# Nanobody mutations against a bacterial nucleotidyltransferase family protein

Target sequence: MINPMLKVPRDKLPEFCRAHHILELAVFGSATRADFRPDESDVDLLVTFDPEAKFGLLAYGRIARELSELFGRRVDLVEKKGLKPAVRESVLGTEEILYAK

Starting nanobody (numbered sequentially along the chain): QVQLVQSGGGLVQAGGSLRLSCAASVRTFSNYVYGWYRQAPGKQRELVADIFPDGGARYADSGKGRFTISRDNAKNTVYLQMNRLKPEDTAVYYCHAKLLGVLGAEAWGQGTQVTVSS

Predicted starting complex, target first:
Amino acid sequence: MINPMLKVPRDKLPEFCRAHHILELAVFGSATRADFRPDESDVDLLVTFDPEAKFGLLAYGRIARELSELFGRRVDLVEKKGLKPAVRESVLGTEEILYAK
Amino acid sequence: QVQLVQSGGGLVQAGGSLRLSCAASVRTFSNYVYGWYRQAPGKQRELVADIFPDGGARYADSGKGRFTISRDNAKNTVYLQMNRLKPEDTAVYYCHAKLLGVLGAEAWGQGTQVTVSS
Repeated sequence: MINPMLKVPRDKLPEFCRAHHILELAVFGSATRADFRPDESDVDLLVTFDPEAKFGLLAYGRIARELSELFGRRVDLVEKKGLKPAVRESVLGTEEILYAK
Repeated sequence: QVQLVQSGGGLVQAGGSLRLSCAASVRTFSNYVYGWYRQAPGKQRELVADIFPDGGARYADSGKGRFTISRDNAKNTVYLQMNRLKPEDTAVYYCHAKLLGVLGAEAWGQGTQVTVSS
């Protein structure tokens, strides 16, 4: 359940995701709990990119920055494939989908 | 692991300027988002500014127009230039680094006191 105090940019998110070859974007962590603090909490986002897309660090950094602008707060952008096995189960237990292709 | 070493704080009169520095001990300095946070007594830590690998910077409203964050990839150093300082800017300032794409890969600097006298 996404905390209702989180303002999700639903009108802009699908175009953004398509333009950046994002197959799935989800929120996890505090933004999926009642203890989310709208004025203090970062937004943890879990991303899956098209495996055929190629882009470098600068593009990944730009995507993270633009998502922070869209959400109006700092976004911690984490790739799903980069999760360690032990952490993976914890994260996927709280995941809420924002966009899926 | 990342170590962040801060310098440049101190006491300054209102209207003055300070530059904070944060040297990072990393192999790939450019892979991180760097930020400056501050915490005044009795308040929660708040973002002041951050700077992304593409060079794009974001600023909190409290310092917008007065503060400038920058990064020098050759020196592995992040700066916060603070101009037209106000007593409200008095706080401990912390440098922060977050490795993009990796959960939990972050570090904080030791903190430096900035005190602005009226």

All structures here are computed, and each binding outcome is a prediction from a modelled interface rather than a measurement.

## Across the CDR loops

What happens when the starting nanobody, the first template, takes N31V in CDR1 and R58Q in CDR2?

Result: Predicted affinity decreases. In the template, N31 rests against target L57, and R58 lies along target S68 and R74. Both replacements shorten or simplify a polar side chain, but the mutant has no reliable pose, and their effects cannot be separated.

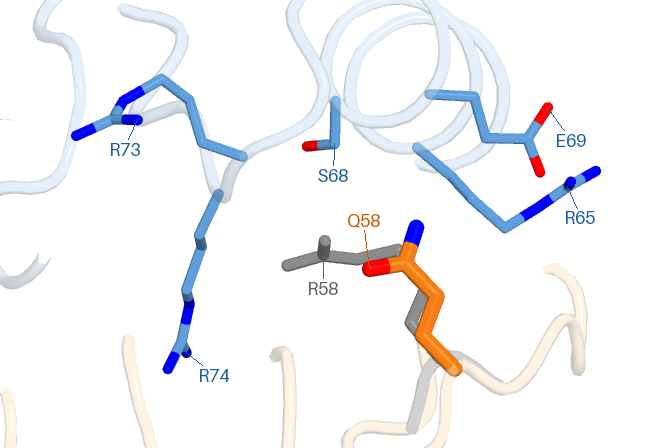
R58Q near target R65, S68 and R74, with the old side chain gray, the new one orange and target residues blue. The close-ups each come from a single predicted structure, whose polar contacts are dashed; only those that persist from model to model count as bonds in the text.

How does the template respond to G56N in CDR2 with L103S in CDR3?

Result: The modelled interface deteriorates sharply. G56 only grazes target R65, while L103 covers a hydrophobic patch of target F28, V78, L83 and V87. A small, polar serine probably suits that patch poorly, though G56N may share the blame.

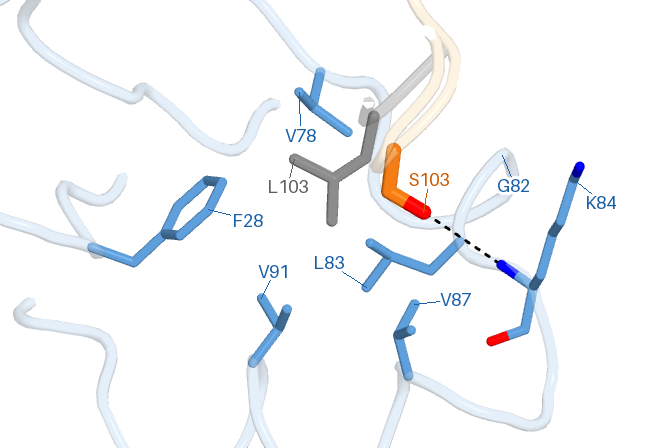
L103S with target F28, V78, L83 and V87.

What does L100Y do in CDR3?

Result: Predicted affinity is much lower. L100 sits against target Y60 and A64, in a helix. Tyrosine brings a hydroxyl that may be costly to bury there, although the mutant's placement is too uncertain to confirm this.

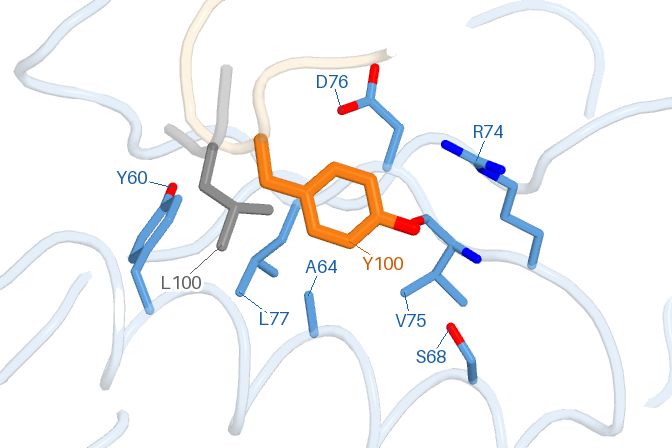
L100Y with target Y60, A64 and L77.

What is the effect of F52L in CDR2?

Result: Predicted affinity falls steeply. The F52 ring lies over target A64 and R65. Leucine is also hydrophobic, but lacks the flat aromatic face that can cover an alanine and lie along an arginine.

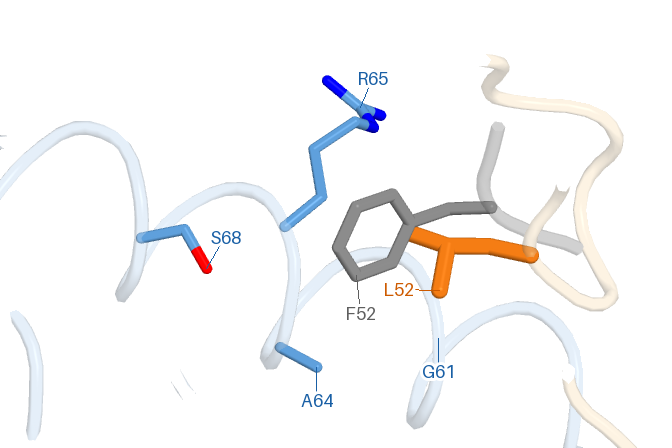
F52L with target G61, A64, R65 and S68.

How does G101Q in CDR3 fare?

Result: The modelled interface deteriorates badly. The backbone of G101 hydrogen-bonds to that of target L77, in a strand. So close an approach may leave little room for a side chain, or need a backbone shape that favors glycine.

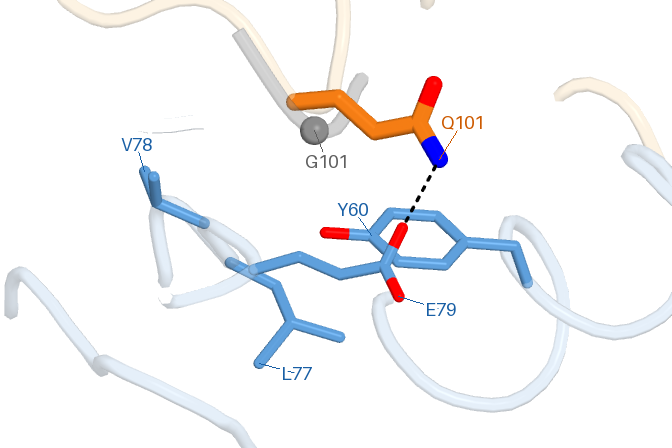
G101Q with target Y60, L77 and V78.

## Around target R74 and the neighboring helix

What follows from H96E and E106N, both in CDR3?

Result: Predicted affinity increases, and this mutant becomes the template. H96 made a hydrogen bond to target R74, whereas E96 forms a salt bridge with it, despite lying near the like charge of target D42. Position 106 has no lasting target contact before or after.

Elsewhere, binder R58 gains contact with target R65, and binder G101 loses its backbone bond to target L77. The salt bridge is a plausible source of the gain, but this mutant alone cannot separate the mutations.

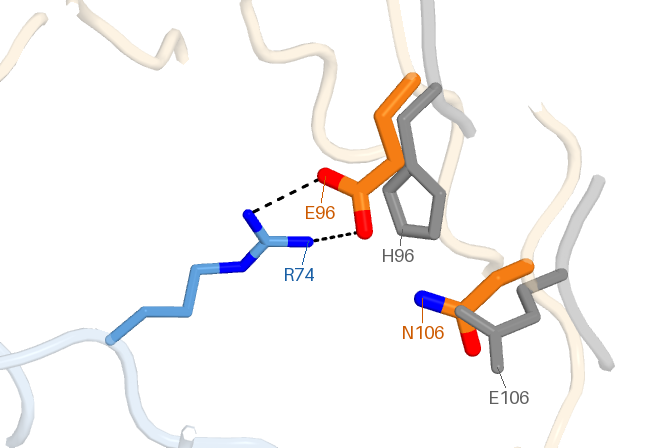
H96E and E106N, with target R74.

What does F52V in CDR2 do to this template?

Result: There is a large decrease in predicted affinity. F52 now touches target R74 as well as A64 and R65, and valine is probably too short to span them. As with leucine, hydrophobicity alone seems insufficient.

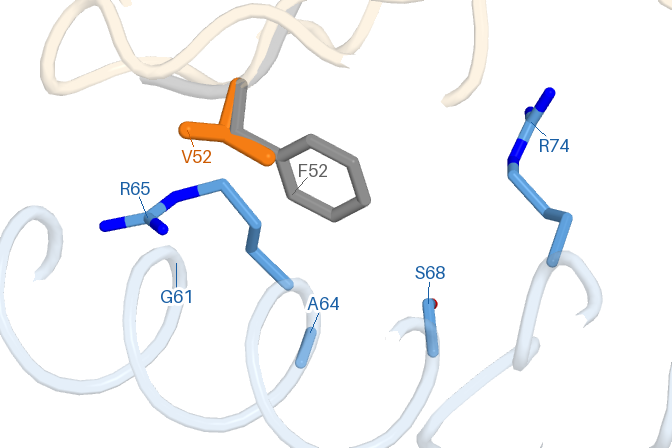
F52V laid onto the template's pose, with target A64, R65 and R74.

And what of L100F in CDR3?

Result: The modelled interface improves, and F100 is carried forward. In the template, L100 contacts target Y60, while F100 extends across target L57, Y60, G61 and A64. Binder P53 also picks up target L57, and binder D54 picks up target G61.

The small glycine and alanine of this helix probably leave a shallow surface that suits a ring. The contrast with L100Y points to the hydroxyl as the problem, although tyrosine was tried on an earlier template.

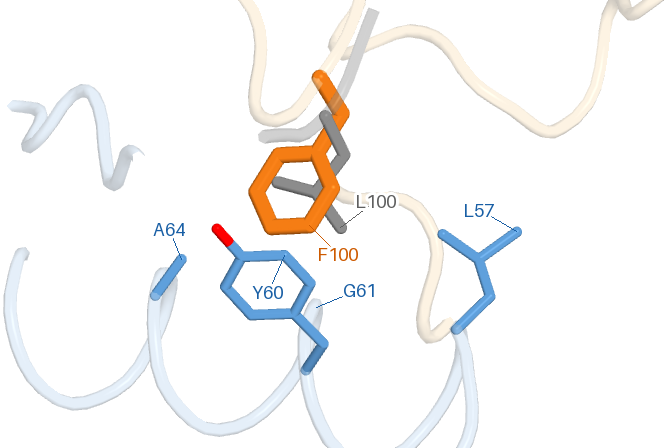
L100F with target L57, Y60, G61 and A64.

## CDR2 and the charged contacts of CDR3

What comes of R58A in CDR2?

Result: Predicted affinity drops a long way. The long R58 side chain runs past target R65, S68 and R74. Alanine is unlikely to reach these residues, and the model cannot place the mutant with confidence.

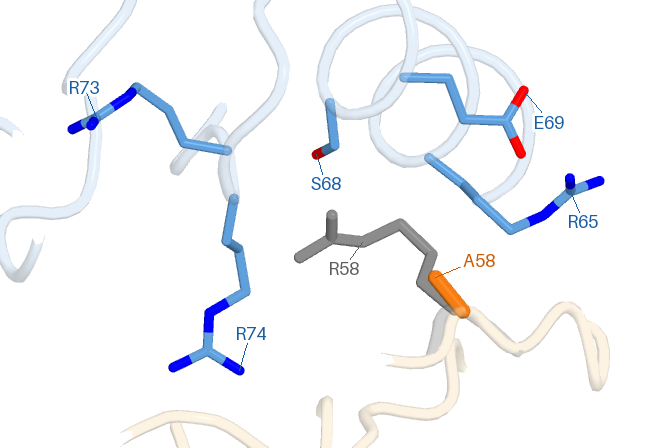
R58A laid onto the template's pose, with target R65, S68 and R74.

How do K98R and G101I in CDR3 perform together?

Result: The modelled interface deteriorates greatly. K98 forms a salt bridge with target D76, and G101 brushes target Y60, L77 and V78. Arginine keeps the charge but has a broader tip, while isoleucine adds bulk beside the target strand. Either could be responsible.

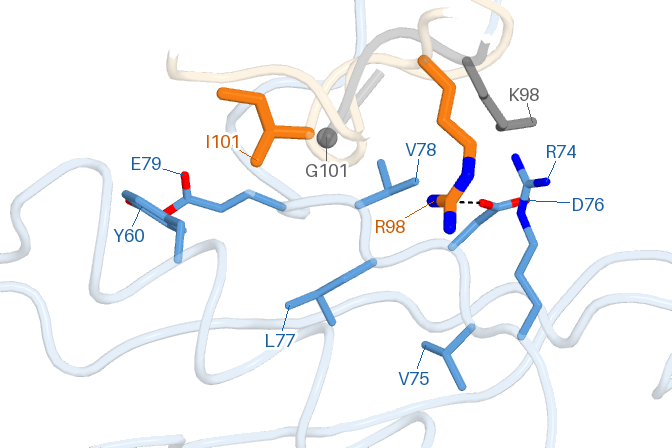
K98R and G101I with target Y60, D76, L77 and V78.

What happens with G56F in CDR2?

Result: Predicted affinity is far lower. G56 makes only glancing contact with target R65, so lost contacts do not explain this. A large ring may crowd the interface, or the loop may depend on glycine's flexibility.

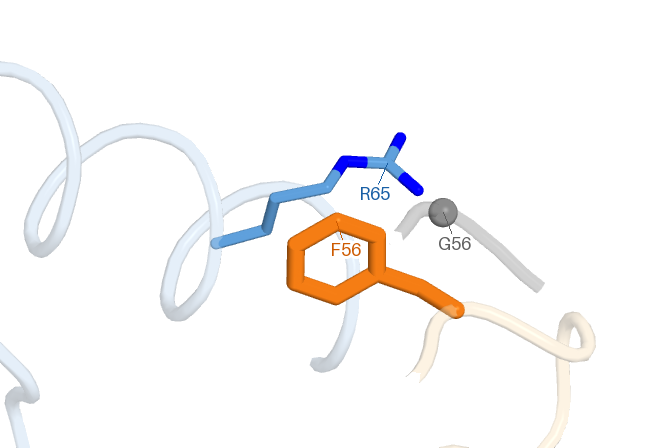
G56F with target R65.

What is the outcome of D50G in CDR2?

Result: Predicted affinity decreases sharply. In the template, D50 joins binder E96 in forming salt bridges with target R74. Glycine removes that carboxylate and may also loosen the start of the loop.

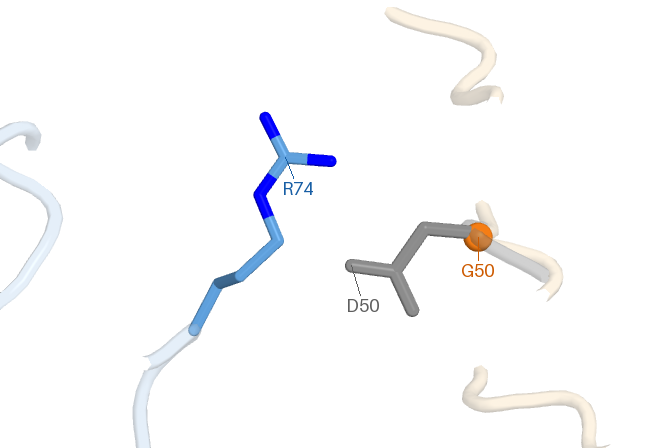
D50G laid onto the template's pose, with target R74.

What if E96H restores the starting residue at this CDR3 position?

Result: The modelled interface deteriorates markedly. Mostly neutral histidine is a poor substitute for glutamate in a salt bridge with target R74. Because binder N106 stays in place, this mutant isolates position 96 and supports E96 as the useful part of the earlier pair.

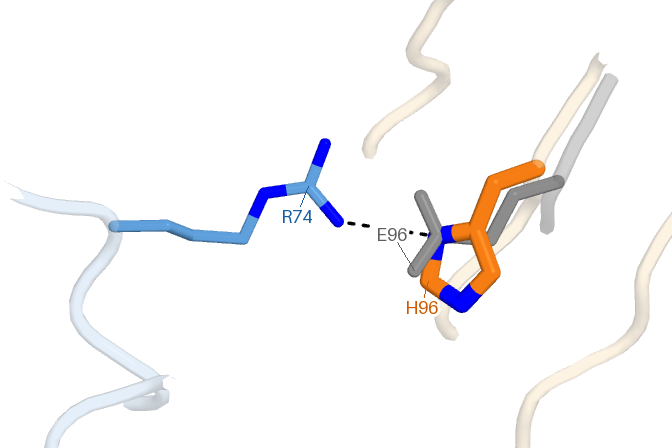
E96H with target R74.

How does R58W in CDR2 compare with the template?

Result: Its predicted affinity is much lower. Tryptophan is large but rigid, and may be unable to follow arginine's path along target R65, S68 and R74. With alanine also unfavorable, and glutamine part of an unfavorable pair, the position seems to need length and flexibility, and perhaps charge.

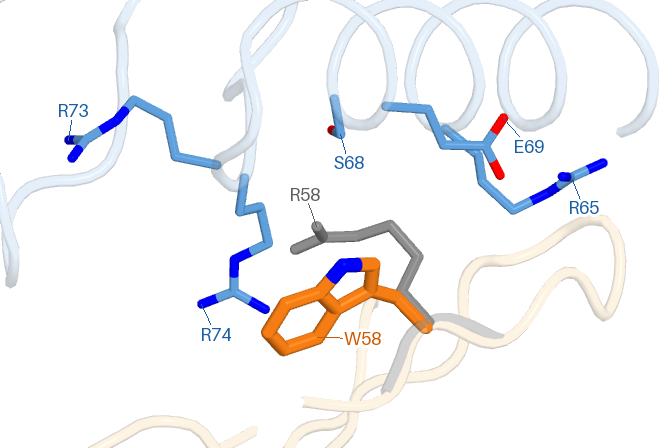
R58W laid onto the template's pose, with target R65, S68 and R74.

What do D50N and G56K do together in CDR2?

Result: Predicted affinity decreases greatly, and no dependable pose emerges. Asparagine keeps roughly the shape of D50 but lacks the charge for its salt bridge with target R74. Lysine adds a positive charge near target R65. Each position already proved sensitive alone, so neither can be singled out.

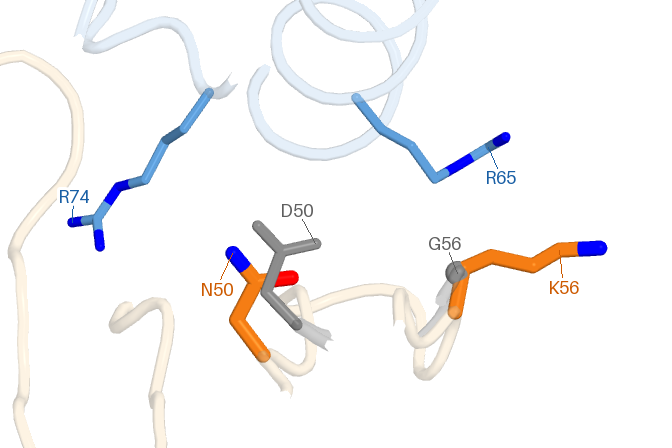
D50N and G56K with target R65 and R74.

## CDR3 along the target strand

What is the effect of L103P in CDR3?

Result: Predicted affinity is higher, and the mutant becomes the template. P103 keeps leucine's contacts with target F28 and V78 but gives up L83 and V87. Binder K98 also loses its close contact and salt bridge with target D76.

These losses do not explain the gain. Proline may stiffen the loop in a useful shape while remaining nonpolar, unlike the serine tried earlier.

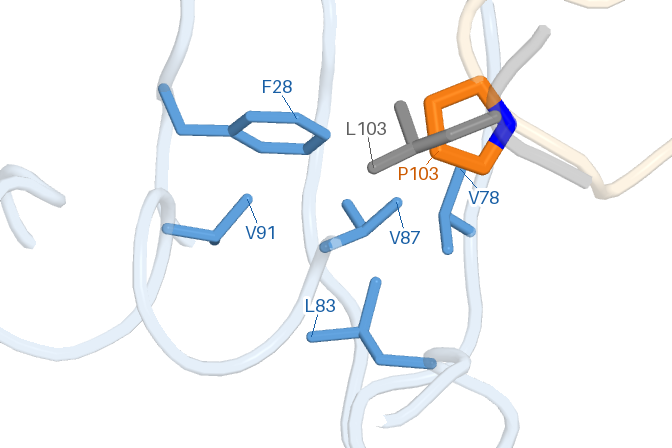
L103P with target F28, V78, L83 and V87.

What does K98R in CDR3 do on its own?

Result: The modelled interface deteriorates severely. K98 now only skims target R74 and D76, so its contacts offer little explanation. Arginine's wider tip may fit poorly beside target R74. This also means the earlier K98R and G101I result cannot simply be blamed on isoleucine.

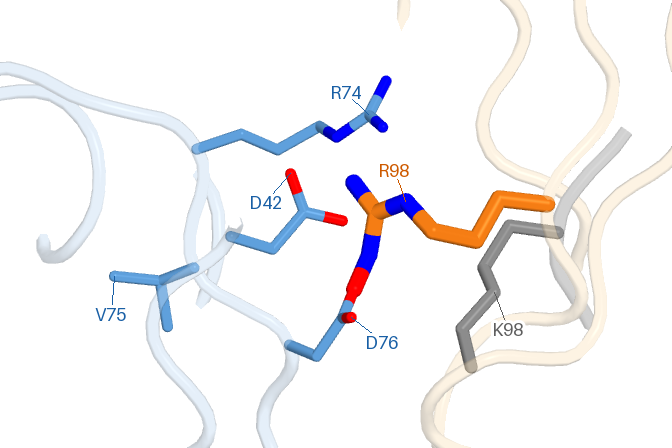
K98R with target D42, R74 and D76.

## The whole interface

The best design carries H96E, L100F, L103P and E106N. Its modelled pose is confident, and its predicted affinity is far higher than that of the starting nanobody.

Final sequence: QVQLVQSGGGLVQAGGSLRLSCAASVRTFSNYVYGWYRQAPGKQRELVADIFPDGGARYADSGKGRFTISRDNAKNTVYLQMNRLKPEDTAVYYCEAKLFGVPGANAWGQGTQVTVSS

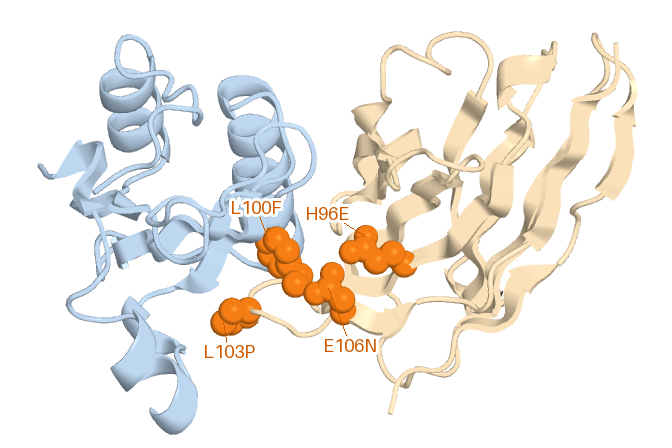
The final complex, with the target pale blue, the binder pale orange and side chains that differ from the start as orange spheres.

The predictions favor acidic side chains at binder positions 50 and 96, both paired with target R74. Along the target helix, they favor phenylalanine at binder 52, over target A64, R65 and R74, and at binder 100, over target L57, Y60, G61 and A64. Long, flexible binder R58 is preferred beside target R65, S68, E69 and R74, and compact, nonpolar binder P103 against target F28 and V78.

Other modelled contacts were never varied. Binder D54 forms a salt bridge with target R65, P53 meets target L57 and G61, V33 meets target R74, and framework Q44 meets target E40.

The predictions also favor keeping binder G56, K98 and G101, even though their final contacts are slight at most. They argue against removing the acids around target R74, shrinking F52, shortening or stiffening R58, or placing tyrosine at binder position 100 or arginine at 98.